User: The target is an acyl carrier protein from a Puniceicoccaceae bacterium: MMTLEKFIDNFESTVDGIEPGSLSGQDVFRSLKQWDSLAVLMFIDMVDAEYDVRLSSREMKDAETLGELHALIVSKQQAG

The starting binder is a nanobody, numbered sequentially along its chain: QVQLQESGGGLVQPGGSLRLSCAASGRTDNILAYSWFRQAPGKEREFVATALARRGSTFYADSVQGRFTVSRDNAKNTVYLQMNSLKPEDTAVYYCAISRLLSPRSQEIYWGQGTQVTVSS

Structure prediction before any mutation:
């Protein structure tokens, strides 16, 4: 089951340098110092592996918070 | 809690159009996304479309891409589904749903009661 809590746990584990348990659904992921080009690639790979969704940078542009990013991923998972 | 009220369903001929509405009331802060699902008799509920609440990015099931358009009006906490070029296989009960951030790390999904769409000669 793909919960917001599990998604944030996966995000924290994938993006290097983030303290476990430190983020919330209201955090703006692009504002994180750790959100660099490597983090983007690692995150896209994690989403493919864990949620079976191929996500592009273009698709992410309108999601700003982790909660919105999760909602986008779940929507794509159900669409396809 | 959140209350959802769908409207706009009905009987229409193949090739016709309908516009569904779903108004959210109650606790409507922190809505993340508005979605439409449908369930035909004897089939599992399936995804139709989603609109993200903040900037309105939209996503569609392959079976409706190009024929259906989802939109939302954040001021009214309302989501719409414009259904064009309707086919008999679009016959189903249509449900709206919202995803709302409940706590820093959890969300909850709220469902409407459904509205019947029948596409028949």
């Amino acid at each position: 089951m793909m919960t917001l809590e599990k998604f944030i746990d996966n995000f924290e584990s994938t993006v290097d340098g983030i303290e476990p348990g430190s983020l919330s659904g209201q955090d703006v992921f692009r504002s994180l110092k750790q959100w660099d080009s490597l983090a983007v690639l690692m995150f896209i790979d994690m989403v493919d592996a864990e949620y079976d969704v191929r996500l592009s940078s273009r698709e992410m542009k309108d999601a700003e918070t982790l909660g919105e990013l999760h909602a986008l991923i779940v929507s794509k998972q159900q669409a396809g | 809690q959140v209350q959802l009220q769908e409207s706009g369903g009905g009987l229409v001929q193949p090739g016709g159009s309908l516009r569904l509405s779903c108004a959210a009331s109650g606790r409507t802060d922190n809505i993340l996304a508005y979605s439409w699902f449908r369930q035909a008799p004897g089939k599992e509920r399936e995804f139709v479309a989603t609109a993200l609440a903040r900037r309105g990015s939209t996503f569609y099931a392959d079976s409706v891409q190009g024929r259906f358009t989802v939109s939302r009006d954040n001021a009214k906490n309302t989501v719409y589904l414009q259904m064009n070029s309707l086919k008999p296989e679009d016959t189903a009960v249509y449900y709206c749903a919202i995803s709302r951030l409940l706590s820093p790390r959890s969300q909850e999904i709220y469902w409407g009661q459904g509205t019947q769409v029948t596409v028949s000669s």

Where does it sit?

Model: On a largely helical surface. CDR2 lies along the target's Asp62 to Lys76, framework residues meet target Gln78 and Ala79, and CDR3 reaches the target's first helix and the loop around Gly25. All structures and binding effects here are computed predictions, and none is measured. Each round makes substitutions in the template, the best binder so far.

User: The first round combines L32F in CDR1, F59D in CDR2 and S106G in CDR3. Leu32 touches target Gly67, Phe59 lies against target Leu72 and Lys76, and Ser106 grazes target Leu4. Is this variant predicted to be a poorer binder?

Model: Yes, far poorer, so the template stays. No reliable pose emerges. Putting a charge beside target Leu72 may be costly, but the three effects cannot be separated.

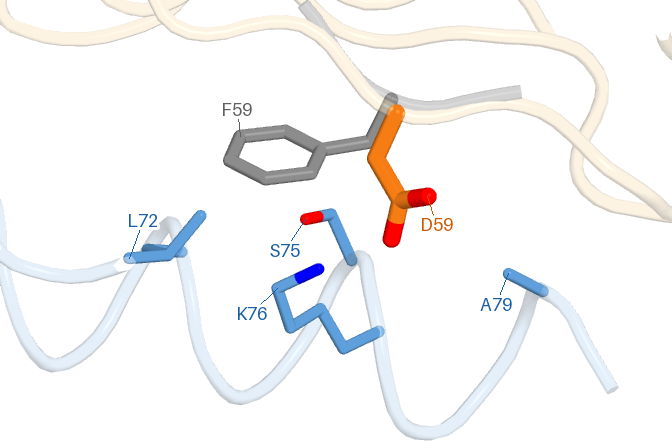
F59D beside target Leu72, Ser75, Lys76 and Ala79, with the old side chain gray, the new one orange and target residues blue. Throughout, dashed lines are the polar contacts of just the one model drawn; only those that persist from model to model count as bonds in the text.

User: In CDR2, Arg54 forms a salt bridge with target Glu64 and rests on target Glu68. Does R54L leave predicted binding unchanged?

Model: No, it goes up, and this becomes the template. Leu54 gives up the bridge and lies against both glutamates. Their carbon stems probably suit a compact nonpolar partner, and binder Arg55 already pairs with target Glu64.

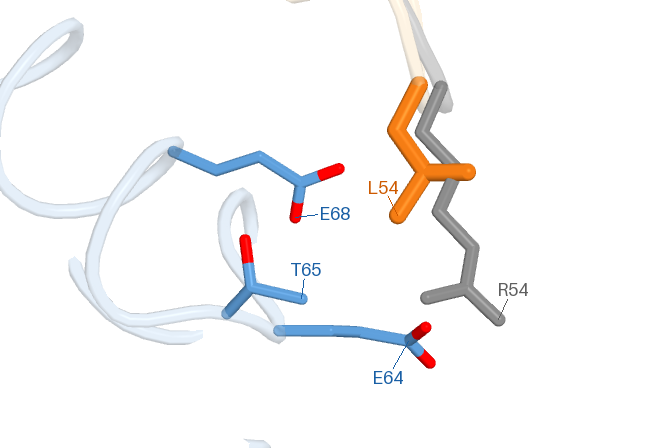
R54L with target Glu64, Thr65 and Glu68.

User: What is the net effect of L54M, replacing that leucine against target Glu64 and Glu68?

Model: A predicted net loss, so leucine stays. Met54 touches both glutamates and adds a backbone hydrogen bond to target Glu68. The contacts don't explain the drop, though a more flexible side chain may cost more to hold still.

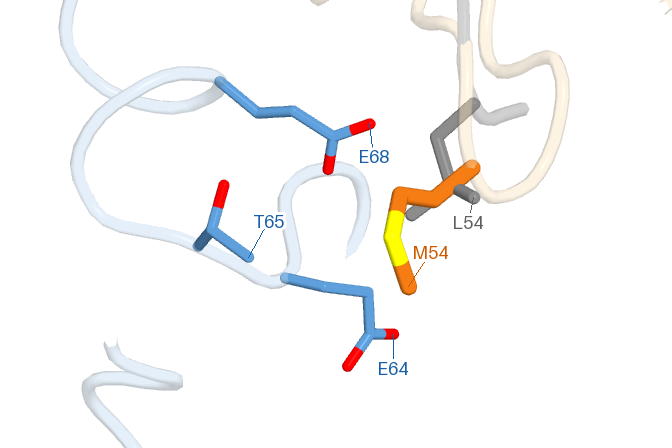
L54M with target Glu64, Thr65 and Glu68.

User: Binder Phe59 now sits against target Leu72, Ser75 and Lys76. Is the F59W variant expected to bind more poorly?

Model: Yes, far more poorly, and it is dropped. Trp59 still meets target Leu72 and Ser75 but loses Lys76. The larger ring probably fits badly against this helix.

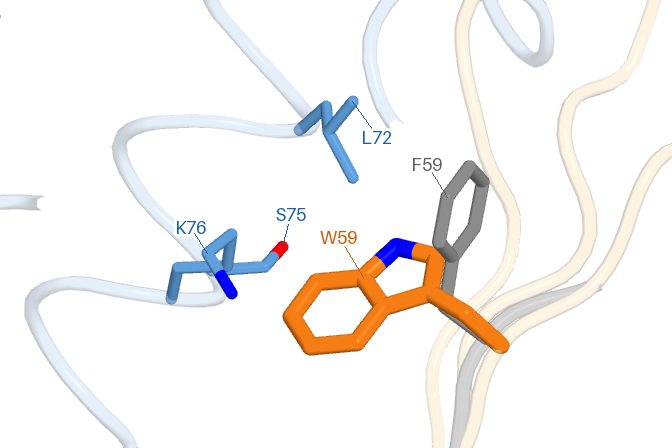
F59W with target Leu72, Ser75 and Lys76, the old binder overlaid on the new pose.

User: Arg55 in CDR2 forms a salt bridge with target Glu64 and hydrogen bonds to target Lys61's backbone, though it lies near the like-charged target Arg30. Does R55G leave binding unchanged?

Model: No, predicted binding falls sharply, so arginine stays. Gly55 makes only a backbone hydrogen bond to target Glu68, and binder Leu54 loses touch with target Glu64. The charge pair likely anchors this loop, and glycine may also loosen it.

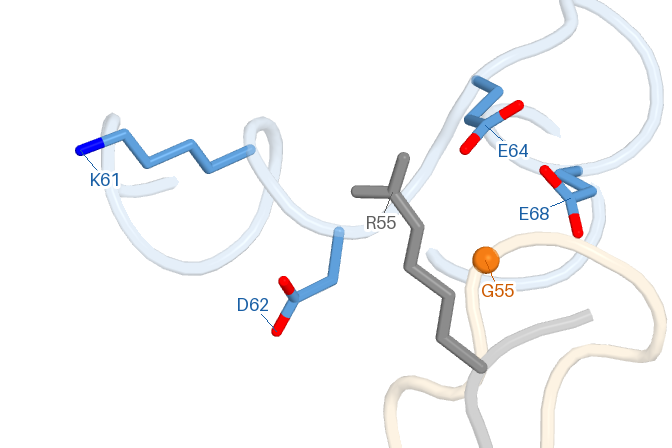
R55G with target Lys61, Asp62, Glu64 and Glu68.

User: Ser99 in CDR3 has no lasting contact with the target. What is the net effect of S99F?

Model: A predicted net gain, giving a new template. Phe99 settles on target Ala71 and Val74, while binder Ser35 and Phe37 gain contact with target Ser75. The ring seems to cover a hydrophobic patch that serine cannot reach.

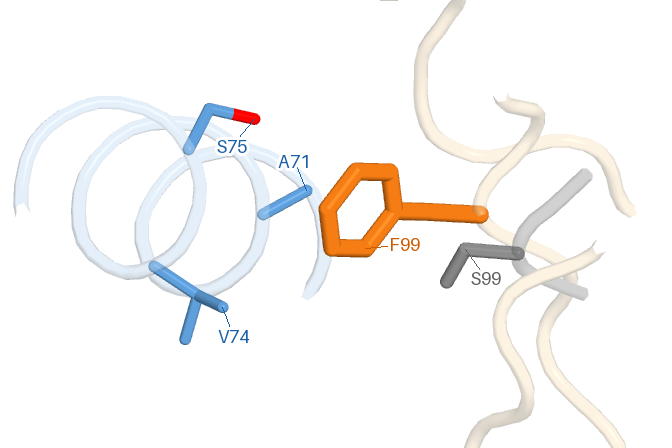
S99F with target Ala71, Val74 and Ser75.

User: Next come A53W and R55G in CDR2, with Q107L in CDR3. Ala53's backbone hydrogen bonds to target Glu68, Arg55 pairs with target Glu64, and Gln107 touches target Leu4 and His70. Is this a poorer binder?

Model: Yes, far poorer by prediction, and none is kept. Trp53 and Gly55 hold no stable contact, while Leu107 keeps glutamine's partners. R55G is damaging alone and could account for this, leaving the other two unresolved.

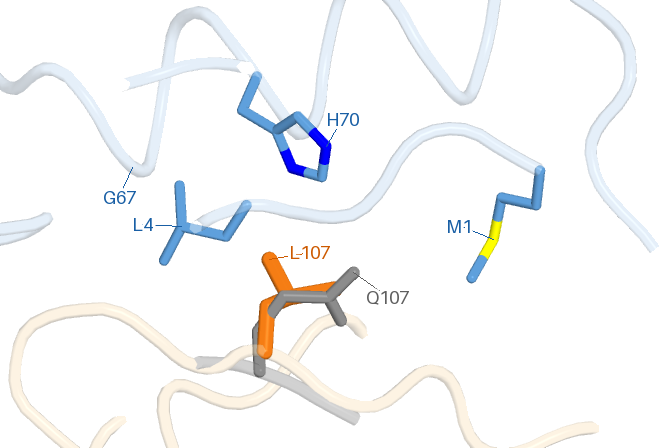
Q107L with target Met1, Leu4, Gly67 and His70.

User: Does R55K, replacing the arginine paired with target Glu64, leave binding unchanged?

Model: Yes, essentially unchanged in the model, so the template stands. Lys55 keeps both the packing and the salt bridge, suggesting that either long, positive side chain serves.

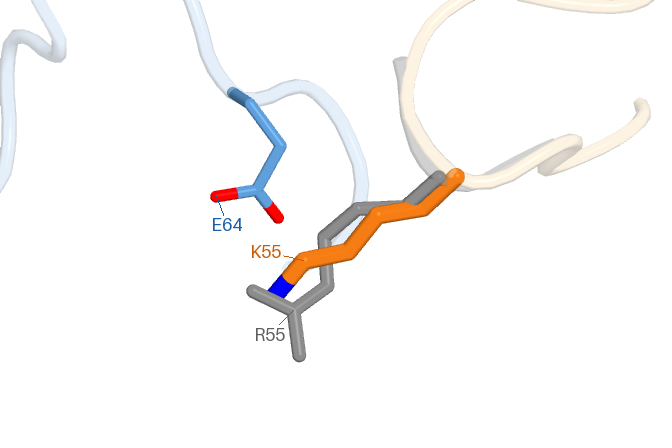
R55K with target Glu64.

User: Now T50P and L54G in CDR2, with S106K in CDR3. Thr50 brushes target Leu72 and Ser75. Leu54 rests on target Glu64, its backbone bonded to target Glu68, and Ser106 skims target Leu4. What is the net effect?

Model: A predicted net loss, so all are discarded. Pro50 grazes target Asp62, Gly54 makes a backbone hydrogen bond with it, and Lys106 still skims target Leu4. Binder Arg55 loses its salt bridge. CDR2 appears to shift, though no single substitution can be blamed.

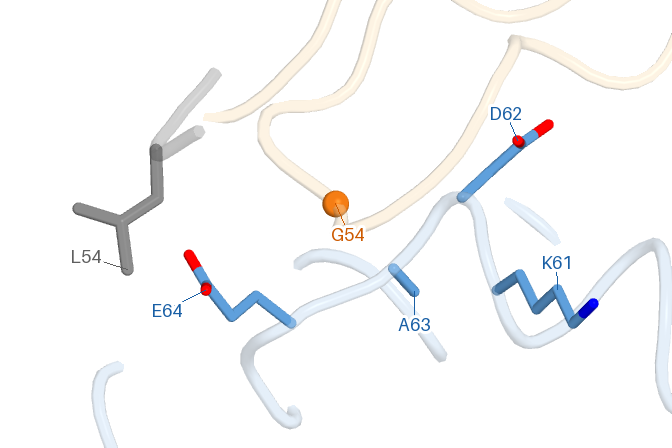
L54G with target Lys61, Asp62, Ala63 and Glu64, the old binder overlaid on the new pose.

User: Ile31 in CDR1 makes no persistent target contact. Does I31T give a poorer binder?

Model: No, an equivalent one is predicted, and isoleucine stays. Thr31 also remains off the target, which probably explains the tolerance, although binder Ser57 and Phe59 pack less on target Asp62.

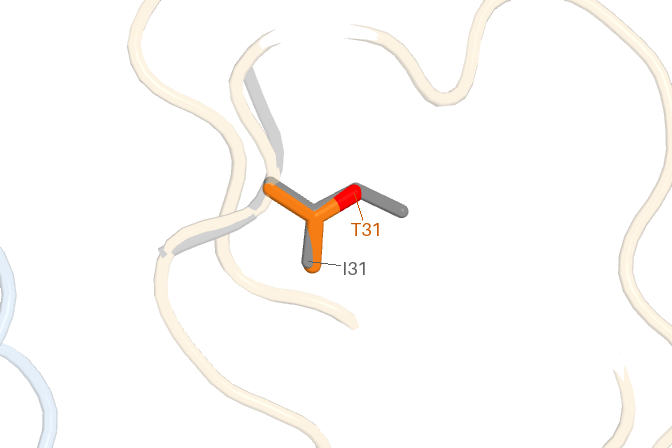
I31T, with no target residue near enough to draw.

User: Leu102 in CDR3 also lacks a stable target contact. Does L102I leave binding unchanged?

Model: Yes, predicted binding is about the same, and the template is retained. Ile102 finds no partner either, so its different branching seems to matter little.

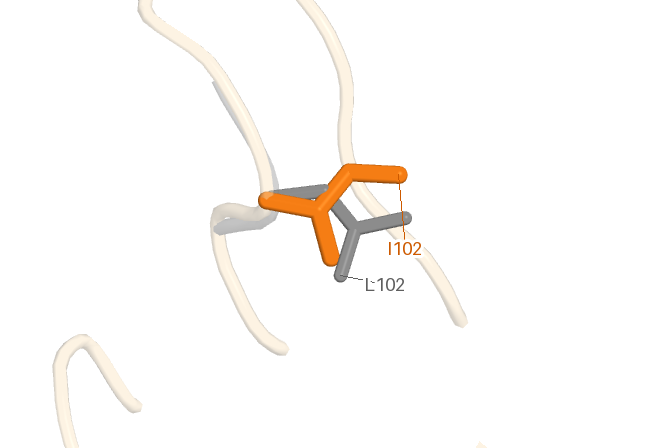
L102I, with no target residue within drawing range.

User: Leu52 in CDR2 nestles against target Ala63 and Glu68. What is the net effect of L52F?

Model: A computed net loss, so leucine remains. Phe52 touches target Asp62, Glu68 and Leu72, but binder Ser35 and Ala53 lose their hydrogen bonds to target Ser75 and Glu68, respectively. The ring may push its neighbors out of position.

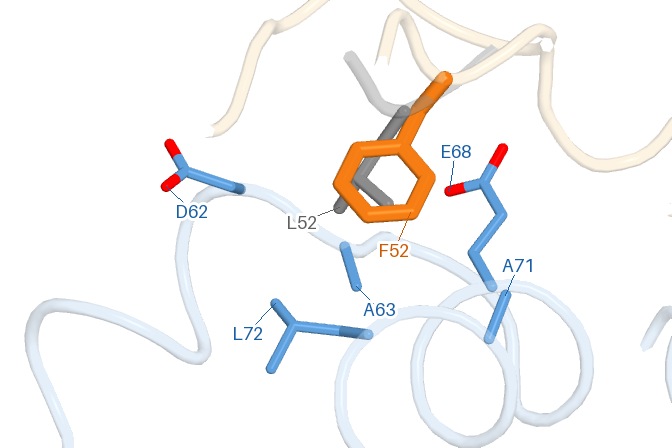
L52F with target Asp62, Ala63, Glu68, Ala71 and Leu72.

User: Take L54P in CDR2 with F99Y and L101Y in CDR3. Leu54 meets target Glu64 and Glu68, Phe99 covers target Ala71 and Val74, and Leu101 lies on target Gly25 and Gln26. Is this variant a poorer binder?

Model: Yes, it is predicted to be much poorer and is set aside. Its pose is too uncertain to read contacts from. Proline removes a backbone hydrogen bond donor and the tyrosines add bulk and polarity, so any could contribute.

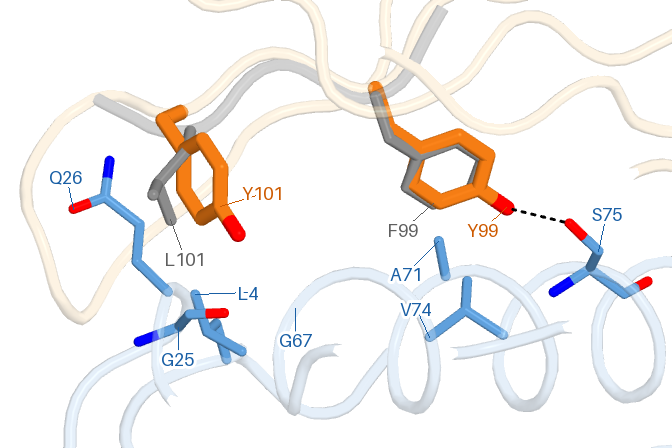
L101Y and F99Y with target Leu4, Gly25, Gln26, Gly67, Ala71, Val74 and Ser75.

User: What about R55K, L102I and Q107N together? Arg55 pairs with target Glu64, Leu102 has no regular partner, and Gln107 lies against target Leu4 and His70. Is binding unchanged?

Model: No, predicted binding goes up, and all three enter the template. Lys55 keeps the salt bridge, Ile102 stays clear, and Asn107 touches target Leu4 while hydrogen bonding to target His70. The shorter amide may be better placed for that bond. Since the other two are neutral singly, Q107N is the likeliest cause, but it is not tested alone.

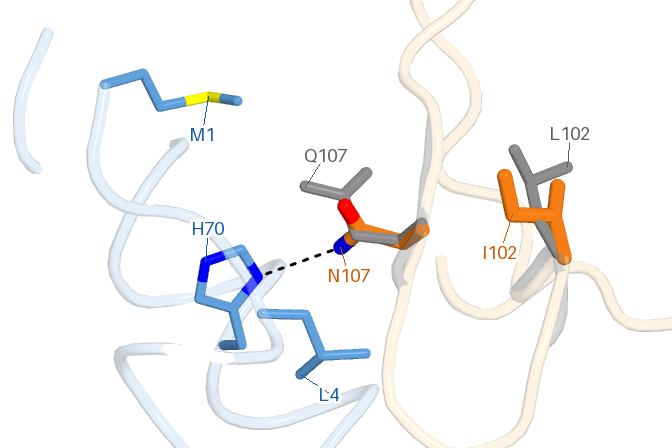
Q107N and L102I with target Met1, Leu4 and His70.

User: Binder Thr58 in CDR2 hydrogen bonds through its backbone to target Arg58. What is the net effect of T58Q?

Model: No net effect is predicted, so threonine stays. Gln58 makes the same bond, as one might expect of a backbone contact.

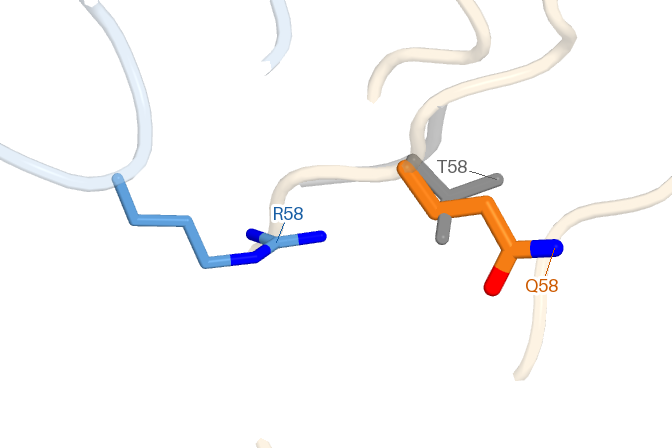
T58Q with target Arg58.

User: Consider K55R, F99A and N107M. Lys55 pairs with target Glu64, Phe99 covers target Ala71 and Val74, and Asn107 touches target Leu4 and bonds to target His70. Is this a poorer binder?

Model: Yes, far poorer in the model, so the template holds. Arg55 keeps the bridge but sits near target Arg30. Ala99 loses hold of the target, Met107 touches both partners without the hydrogen bond, and binder Ser35 and Phe37 lose target Ser75. Uncovering the hydrophobic patch and losing the bond are plausible causes, but neither is isolated.

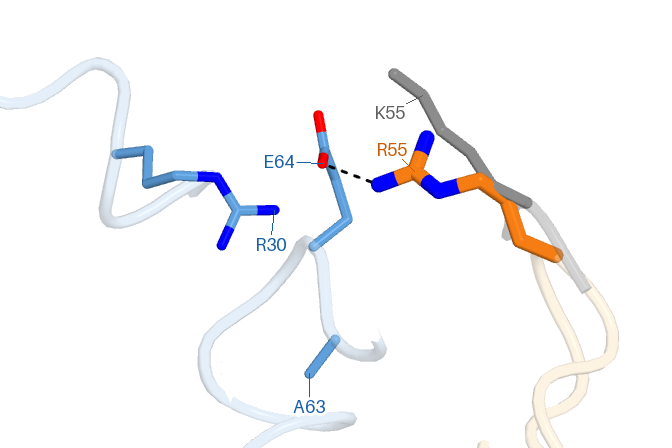
K55R with target Arg30, Ala63 and Glu64.

User: Which design is best overall?

Model: The one carrying R54L, R55K, S99F, L102I and Q107N. It is predicted to bind far better than the start, with a confidently modelled interface: QVQLQESGGGLVQPGGSLRLSCAASGRTDNILAYSWFRQAPGKEREFVATALALKGSTFYADSVQGRFTVSRDNAKNTVYLQMNSLKPEDTAVYYCAIFRLISPRSNEIYWGQGTQVTVSS

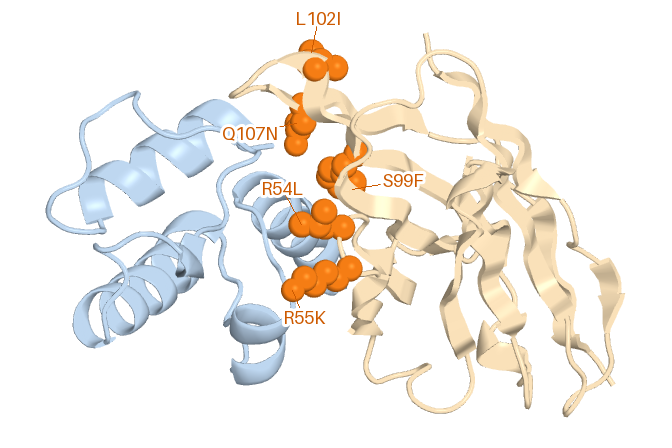
The final complex, with the target pale blue, the binder pale orange and side chains that differ from the start as orange spheres.

User: What does this target want from a binder?

Model: The predictions favor phenylalanine at binder position 99, covering target Ala71 and Val74, and lysine or arginine at 55, pairing with target Glu64. Leucine at 54 does better than arginine or methionine, even on this acidic surface. Leucine at 52 and phenylalanine at 59 suit the space along the target's last helix, and asparagine at 107, bonding to target His70, is probably helpful.

Binder Arg105 also forms salt bridges with target Asp9 and Glu12, and binder Pro104 makes a backbone bond with target Gly25, though neither is varied. Binder positions 31, 58 and 102 tolerate the substitutions tried.

The predictions argue against extra bulk at 52 or 59 and against glycine at 55. Glycine or proline at 54, and alanine or tyrosine at 99, also warrant caution, although they appear only in combinations.